Mutating an antibody Fv against a Costars domain-containing protein

The starting design was an antibody Fv whose heavy chain faced a helix of the target, a eukaryotic Costars domain-containing protein, while its light chain lay mainly along a loop. Every structure and binding outcome here was computed, not measured.

Target: MNDDTVTHEISLLVTAMKRMADPQPDGTYKTTFIKIFKDEVLEQQLESLVGTMKAAKKRGIIDFQGQMLLQGAHDNVEVTLKKP

Starting design: VH: EVKLHQSGAELVNPGASVKISCKAPGYTSTKYFMEWVKQRPGHGLEWIGEIYSGYGMINYNEKFKDKATFTADTSSNTAYMQLSSLTSDDSAVYYCAKEGLAYWGQGTTVTVSS VL: DIELTQSPSSMYASLGERVTITCKASQDIKTGSNWFQQKPGKSPKTLIYHTSTLRDGVPSRFSGSGSGQDYSLIISSLEFEDMGIYYCLQDYTDHITFGGGTKLELK

The predicted pose of the binder on its target:
Amino acid sequence: MNDDTVTHEISLLVTAMKRMADPQPDGTYKTTFIKIFKDEVLEQQLESLVGTMKAAKKRGIIDFQGQMLLQGAHDNVEVTLKKP
Amino acid sequence: EVKLHQSGAELVNPGASVKISCKAPGYTSTKYFMEWVKQRPGHGLEWIGEIYSGYGMINYNEKFKDKATFTADTSSNTAYMQLSSLTSDDSAVYYCAKEGLAYWGQGTTVTVSS
Amino acid sequence: DIELTQSPSSMYASLGERVTITCKASQDIKTGSNWFQQKPGKSPKTLIYHTSTLRDGVPSRFSGSGSGQDYSLIISSLEFEDMGIYYCLQDYTDHITFGGGTKLELK
Repeated sequence: MNDDTVTHEISLLVTAMKRMADPQPDGTYKTTFIKIFKDEVLEQQLESLVGTMKAAKKRGIIDFQGQMLLQGAHDNVEVTLKKP
Repeated sequence: EVKLHQSGAELVNPGASVKISCKAPGYTSTKYFMEWVKQRPGHGLEWIGEIYSGYGMINYNEKFKDKATFTADTSSNTAYMQLSSLTSDDSAVYYCAKEGLAYWGQGTTVTVSS
Repeated sequence: DIELTQSPSSMYASLGERVTITCKASQDIKTGSNWFQQKPGKSPKTLIYHTSTLRDGVPSRFSGSGSGQDYSLIISSLEFEDMGIYYCLQDYTDHITFGGGTKLELK
């Protein structure tokens, strides 16, 4: 059923965040945009990190403040992987 | 530097429709949010809405939901906005912008004749 | 929808002058303010995001500040190239809204 490449890329993002983000007592994971941006595994897997992150936010899978994510300016924006 | 290329200026009759294209470079991702923005002299900038190119996930500003229709063609890396039932209030410069307004097209002027 | 009110709507200033443009939001936007410059005949260009962070390549004479509902763009010493229209924008919500713009002209 999944011919949706966005859904696949979101699953890759989720897997990466569970690997490199900080687990929280409430079951979420937290990291910064720059840590996601610099992840070499995701760099090779995703066609568009920012596009995938915005799509994941629209689906309620992750959260971060704002609608723009640019390296440098948004390095320290916190990104939260929500509980399933 | 990402450069978005929009289709050329349009002079159209009231009641007609127009379709504006916005092409992203072939070296960029085909999966992104494309934002559309309207600018009229004296009215500043208005966000029309956005489309996710991969699946046509669309979020319209309520003000424009009956005016604008977004589509995208991932094979050509091109997003489109159609404006329908044109009136003089639709005369404006229309911009596409990528990645949450980080990168902008050059603008497309639409003039609705009176 | 969040309304953004810019002040002034237009102004004249001299080279070297300090310029301040304000943006008031109808509700708390949690530092989700951003500033754009548009020169005549050109598309808008982002100057500042998240209230105070300069986009790479923007001259250091530009700065931003604010919190809650009240935000400002400051040009410490006006240059000829700074003429144009300045917009604030909030991206705190999914429904992006713009201020009405401030036209900056040379005195």

Numbering is sequential along each chain. Binder residues are marked heavy or light, and unmarked residues are the target's.

Heavy E35 and heavy E50 formed salt bridges with K54, against which heavy F33 packed. Heavy K31 paired with E47, and light D94 with K58. Along the loop, the backbone of light K30 hydrogen-bonded to Q65, and light D91 lay against G66 and Q67, bonding to the latter's backbone. Light Y49 covered L70 and A73, and light T53 also touched A73. This design was the first incumbent, the best so far, from which mutants were made.

1. Heavy Y55->S with light Y49->E seemed to diminish predicted affinity. Heavy Y55, in CDR-H2, had made no stable contact, whereas light Y49, a framework residue, had covered L70 and A73. A carboxylate is a poor partner for those nonpolar side chains, but the mutant could not be placed reliably, and either mutation may have been responsible.

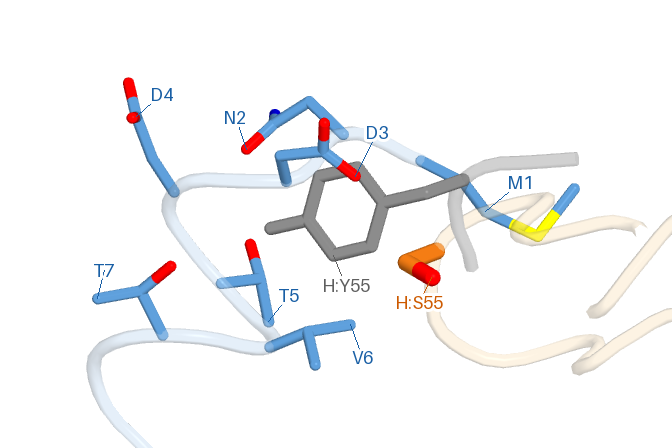
Heavy Y55->S near target M1 through T7, with the old side chain gray, the new one orange and target residues blue. In every panel, a dashed line is a polar contact in that particular model; the text follows the consensus of the predictions, so the two can differ.

2. Applied to the incumbent, heavy Y55->F with heavy Y103->F was computed to be binding-neutral. Neither tyrosine had held a steady contact. Heavy F55 now rested on V6 and S48, while heavy F103 in CDR-H3 remained unengaged. The added packing brought no net gain, and the starting design stayed.

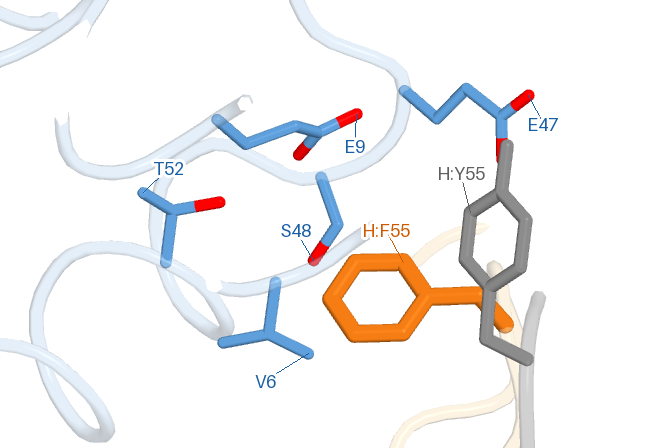
Heavy Y55->F near target V6, E9, E47, S48 and T52, with the old binder laid onto the new pose.

3. With light N34->D and light D91->T, predicted binding weakened. Light N34 in CDR-L1 had only grazed M68, while light D91 in CDR-L3 had gripped the loop at G66 and Q67. Removing that carboxylate, or placing a new one beside a methionine, could each have hurt. No dependable pose emerged to distinguish them.

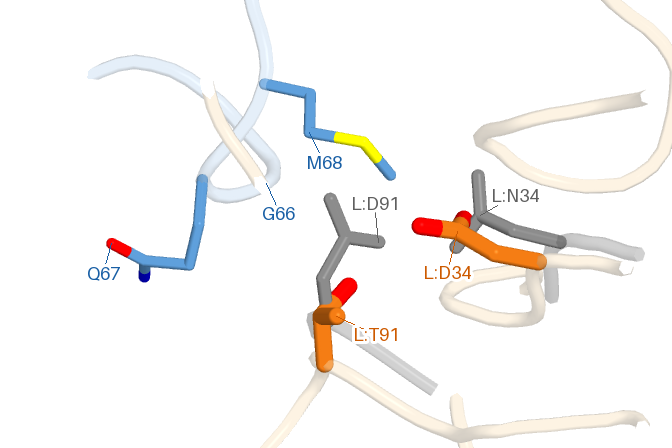
Light D91->T and light N34->D near target G66, Q67 and M68, with the mutant laid onto the earlier pose.

4. The binder bearing heavy Y52->F and light T93->N far outperformed the incumbent in the predictions, and replaced it. Heavy Y52 in CDR-H2 had lacked a steady partner, but the phenylalanine packed on S48 and G51. Light N93 in CDR-L3 brushed G66 and Q67, little more than the threonine had done. The pose shifted, bringing heavy Y55 into hydrogen bonds with E9 and T52 and heavy M57 onto K54, while light D94 lost K58. Shedding the hydroxyl plausibly let the ring settle where glycine leaves the helix surface open, though neither mutation was tested alone.

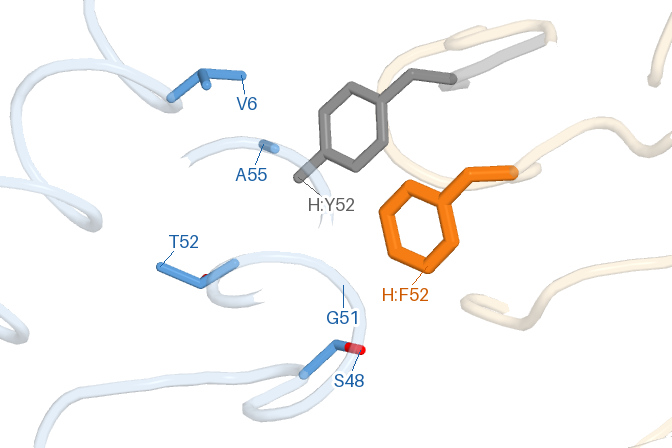
Heavy Y52->F near target V6, S48, G51, T52 and A55.

5. Heavy F33->I with light D91->S appeared to lower predicted affinity. In CDR-H1, the isoleucine still packed on K54. The serine kept contact with M68 and bonded to Q67 through its own backbone, but lacked the aspartate's packing on G66 and its bond to the M68 backbone. Heavy T30 gained E47, while heavy Y55 lost its bond to T52. A looser hold on the loop may explain the decline, although the mutations cannot be separated.

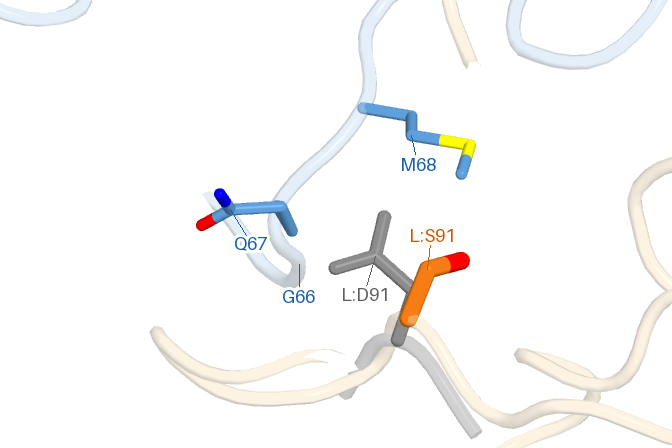
Light D91->S near target G66, Q67 and M68.

6. Applied to the incumbent, heavy Y55->N strongly disfavored modelled binding. The tyrosine had packed on V6 and G51 and hydrogen-bonded to E9 and T52, whereas the asparagine held nothing steadily. The pose moved, parting heavy M57 from K54 and light Y92 from G66. A short amide presumably could neither fill the ring's space nor reach its partners.

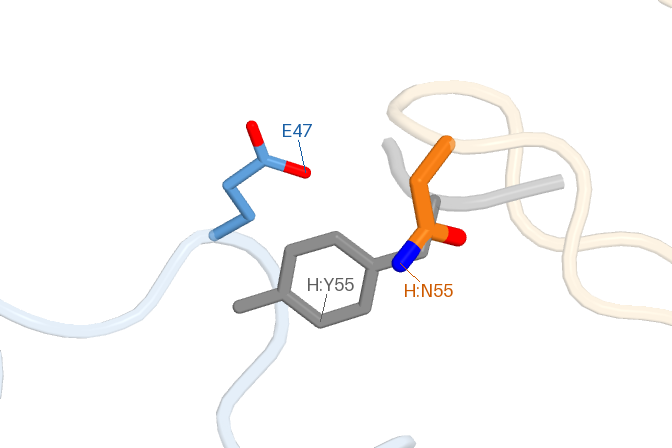
Heavy Y55->N near target E47, with the old binder laid onto the new pose.

7. With heavy I58->D, predicted binding improved, and the mutant became the incumbent. The backbone of this CDR-H2 isoleucine had bonded to K58, yet the aspartate made no lasting contact. Elsewhere heavy T30 engaged E47 and heavy F33 reached V50, while heavy Y55 lost its bond to T52. Added negative charge may suit this lysine-rich face, but the residue's own contacts did not explain the gain.

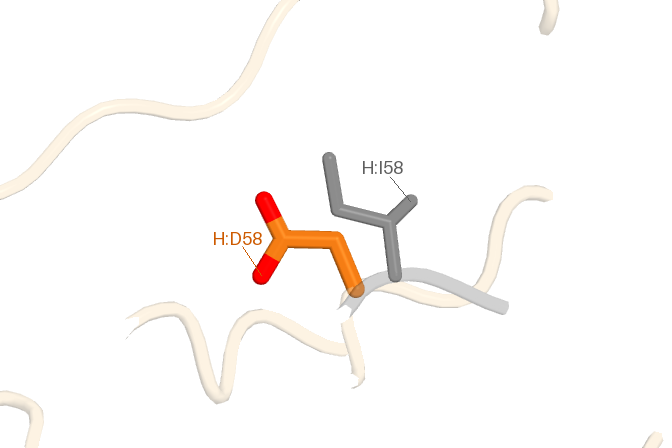
Heavy I58->D, with no target residue close enough to be drawn.

8. The binder bearing heavy K31->Y fell far short of the incumbent's predicted binding. The CDR-H1 lysine had lain against E47, and the tyrosine found no stable partner. Heavy T30 lost its bond to E47, heavy F52 left G51, and heavy G54 lost a backbone bond with M1. A flexible, positive side chain probably suits this acidic spot better than a neutral ring.

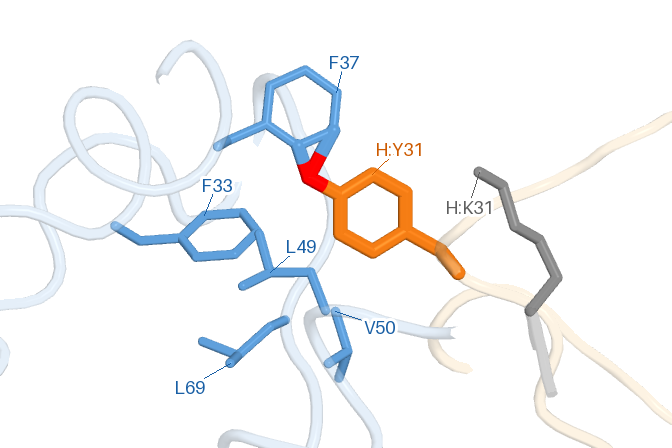
Heavy K31->Y with target F33, F37, L49, V50 and L69, the old binder laid onto the new pose.

9. Heavy Y55->R seemed to reduce predicted affinity sharply. The tyrosine now sat among M1, V6, E9, S48, G51 and T52, bonding to E9 and the backbone of S48. Arginine might have paired with E9, but managed only a backbone bond with M1 in a shifted pose, with heavy M57 moving onto V6 and G51. Length and complementary charge apparently could not replace the ring.

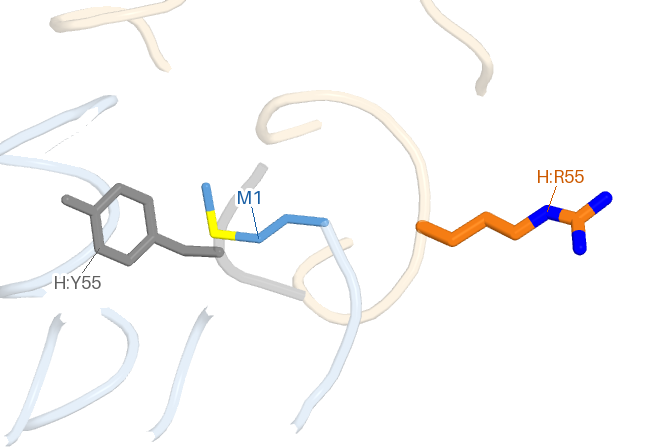
Heavy Y55->R near target M1, with the old binder laid onto the new pose.

10. Applied to the incumbent, heavy Y55->F was heavily unfavorable for computed binding. The ring still packed on M1, V6, S48 and G51, but the hydrogen bonds to E9 and S48 went with the hydroxyl, and neighboring packing on V50, K54 and K58 loosened. The same substitution had been tolerated in mutant 2, made before this tyrosine had engaged the target. The hydroxyl evidently mattered once the pose gave it partners.

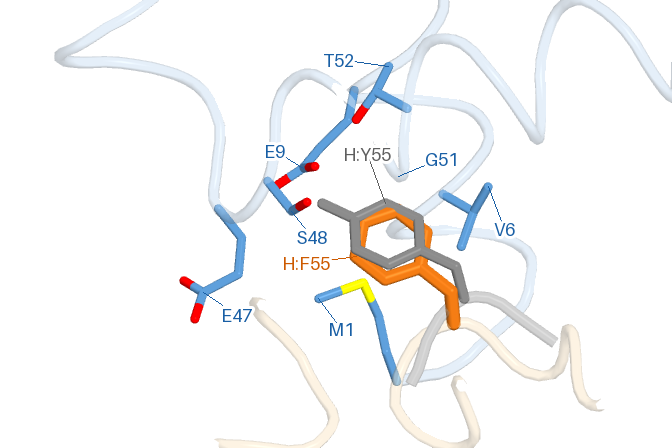
Heavy Y55->F near target M1, V6, E9, E47, S48, G51 and T52.

11. With heavy G54->L and light N93->V, predicted binding weakened greatly. The CDR-H2 glycine had bonded backbone to backbone with M1. The leucine instead packed on E47, from which heavy T30 detached. Light V93, like the asparagine, scarcely met the target. Crowding near E47 is a reasonable suspect, though the valine may have contributed.

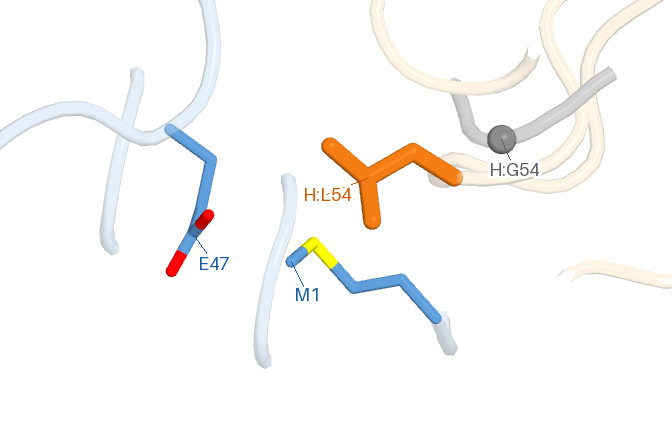
Heavy G54->L near target M1 and E47.

12. The binder bearing heavy F33->D and light I96->T outperformed the incumbent in the modelling and took its place. Heavy F33 had packed on V50 and K54, and the aspartate traded this for a salt bridge with K54. Light I96 in CDR-L3 had just touched Q67, and the threonine had no steady contact. Heavy Y55 also reached A55, heavy D58 bonded through its backbone to K58, and heavy L101 met M68. Charge pairing is the likeliest source of the gain, but it was not isolated.

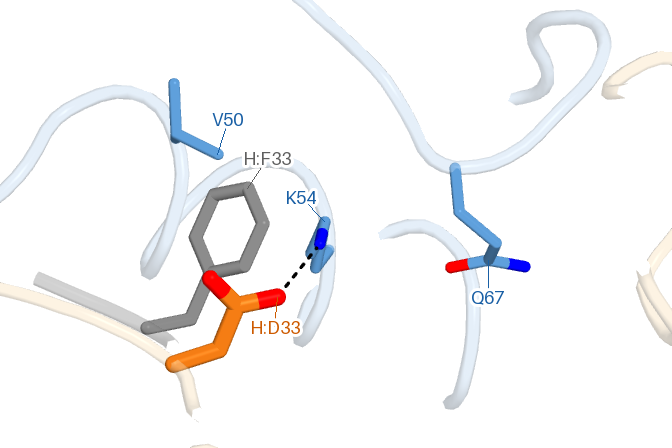
Heavy F33->D near target V50, K54 and Q67.

13. Heavy D33->R seemed to diminish predicted affinity. The arginine packed on K54 and bonded to the Q67 backbone, but replaced a salt bridge with a close approach of like charges. Heavy E50 also lost its bridge to K54, supporting the inference that this lysine prefers acidic neighbors.

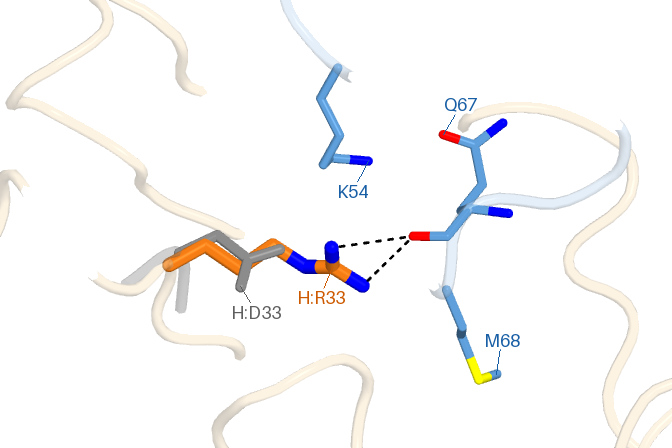
Heavy D33->R near target K54, Q67 and M68.

14. Applied to the incumbent, light Y92->D markedly disfavored predicted binding. This CDR-L3 tyrosine had packed on Q65 while its backbone bonded to that of G66. The mutant had no trustworthy pose. Aspartate could in principle keep the backbone bond, so the ring may have been needed to hold it in place.

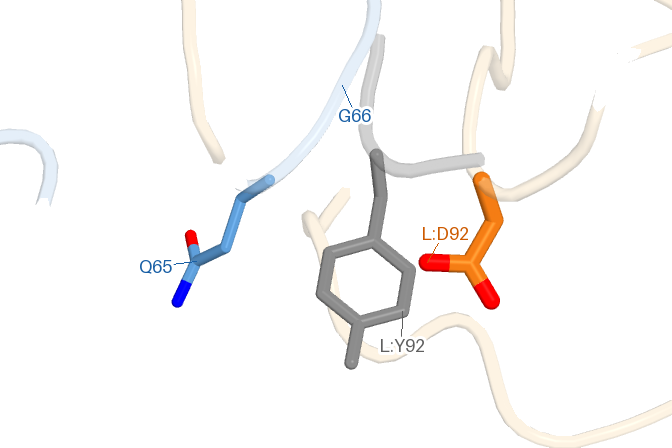
Light Y92->D near target Q65 and G66.

15. With heavy K31->N and light N93->H, computed binding dropped steeply. Heavy K31 by now formed a salt bridge with E47, which asparagine cannot do, whereas light N93 merely skimmed G66 and Q67. Losing the charge fits mutant 8, but the complex was too uncertain to rule out harm from the histidine.

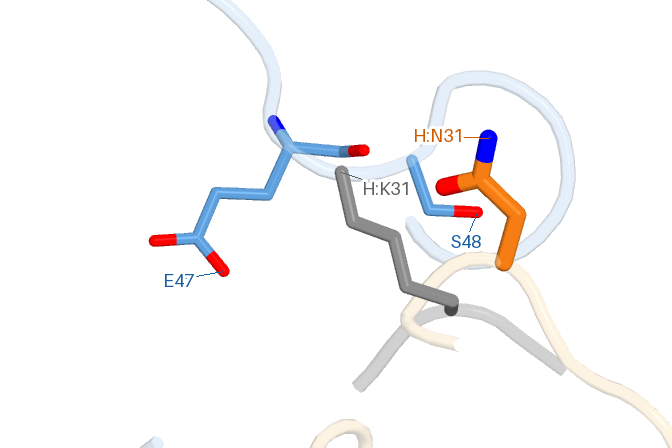
Heavy K31->N near target E47 and S48.

16. The binder bearing heavy T30->S was predicted to underperform the incumbent by a wide margin. The CDR-H1 threonine had both packed on E47 and hydrogen-bonded to it. Serine kept the hydroxyl but did neither, and heavy F52 slipped off G51 while heavy Y55 lost packing on E9 and A55. The methyl group may have oriented the hydroxyl and steadied the neighboring loop.

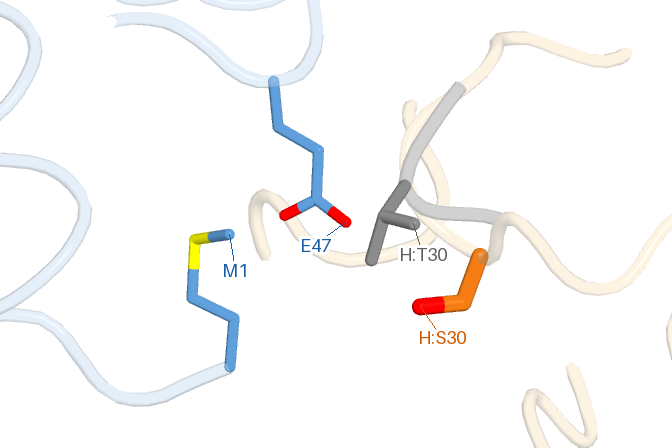
Heavy T30->S near target M1 and E47.

17. Heavy Y55->E with light D94->N appeared to cost a great deal of predicted affinity. The first mutation replaced the well-seated ring with an acid that could repel E9. The second neutralized a CDR-L3 residue now paired with K57. No reliable pose remained, and the separate share of light N94 was unknown.

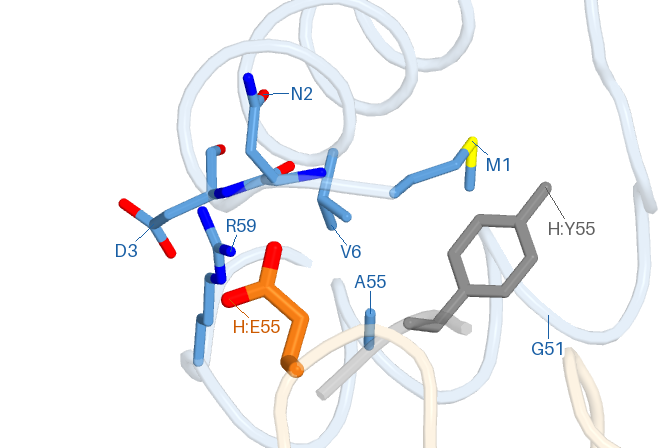
Heavy Y55->E near target M1, N2, D3, V6, G51, A55 and R59, with the mutant laid onto the earlier pose.

18. Applied to the incumbent, heavy K31->Y disfavored predicted binding, though less severely than in mutant 8. This time the ring found S48, but the lysine's salt bridge with E47 was gone. Heavy T30 again let go of E47, and heavy G54 of M1, suggesting that these contacts depended on one another.

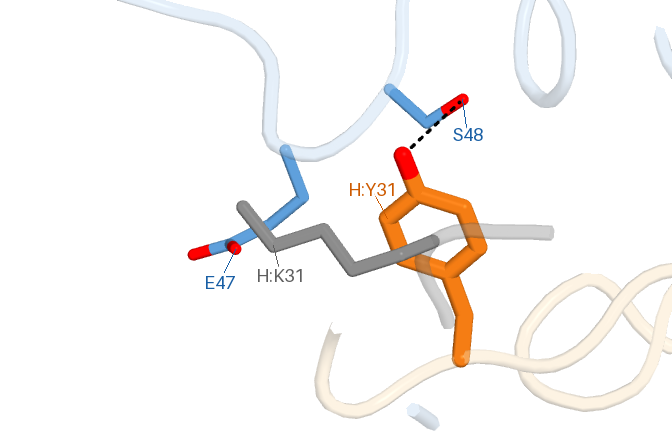
Heavy K31->Y near target E47 and S48.

The best design overall was mutant 12, carrying heavy F33->D, heavy Y52->F, heavy I58->D, light T93->N and light I96->T. It was predicted to bind far better than the start, with a confidently modelled interface.

Final design: VH: EVKLHQSGAELVNPGASVKISCKAPGYTSTKYDMEWVKQRPGHGLEWIGEIFSGYGMDNYNEKFKDKATFTADTSSNTAYMQLSSLTSDDSAVYYCAKEGLAYWGQGTTVTVSS VL: DIELTQSPSSMYASLGERVTITCKASQDIKTGSNWFQQKPGKSPKTLIYHTSTLRDGVPSRFSGSGSGQDYSLIISSLEFEDMGIYYCLQDYNDHTTFGGGTKLELK

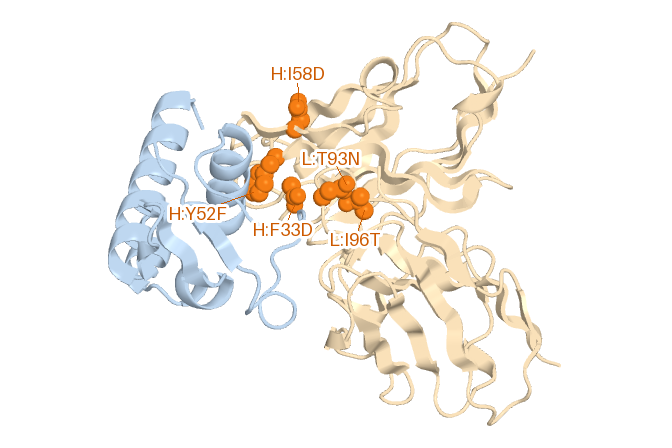
The final complex, with the target pale blue, the binder pale orange and side chains that differ from the start as orange spheres.

Against this target, the predictions favored a tyrosine at heavy 55, its ring lying between V6 and the helix at G51 and its hydroxyl bonding to E9, with heavy F52 packed alongside. They favored matched charges around it: lysine at heavy 31 and threonine at heavy 30 for E47, acids at heavy 33 and 50 for K54, and, less certainly, aspartate at light 94 for K57. Aspartate at heavy 58 also helped, for less obvious reasons. Along the target loop, the favored design used light D91 for backbone hydrogen bonds, light Y92 against Q65, and light Y49 over M68, L70 and A73, although only light Y92 was tested alone.

The predictions argued against replacing heavy Y55 once it was seated, even with phenylalanine, and against trimming heavy T30, neutralizing heavy K31, putting positive charge beside K54, or exchanging light Y92 for an acid. On the weaker evidence of paired mutations, they also discouraged bulk at heavy G54 and acids beside the loop's nonpolar residues.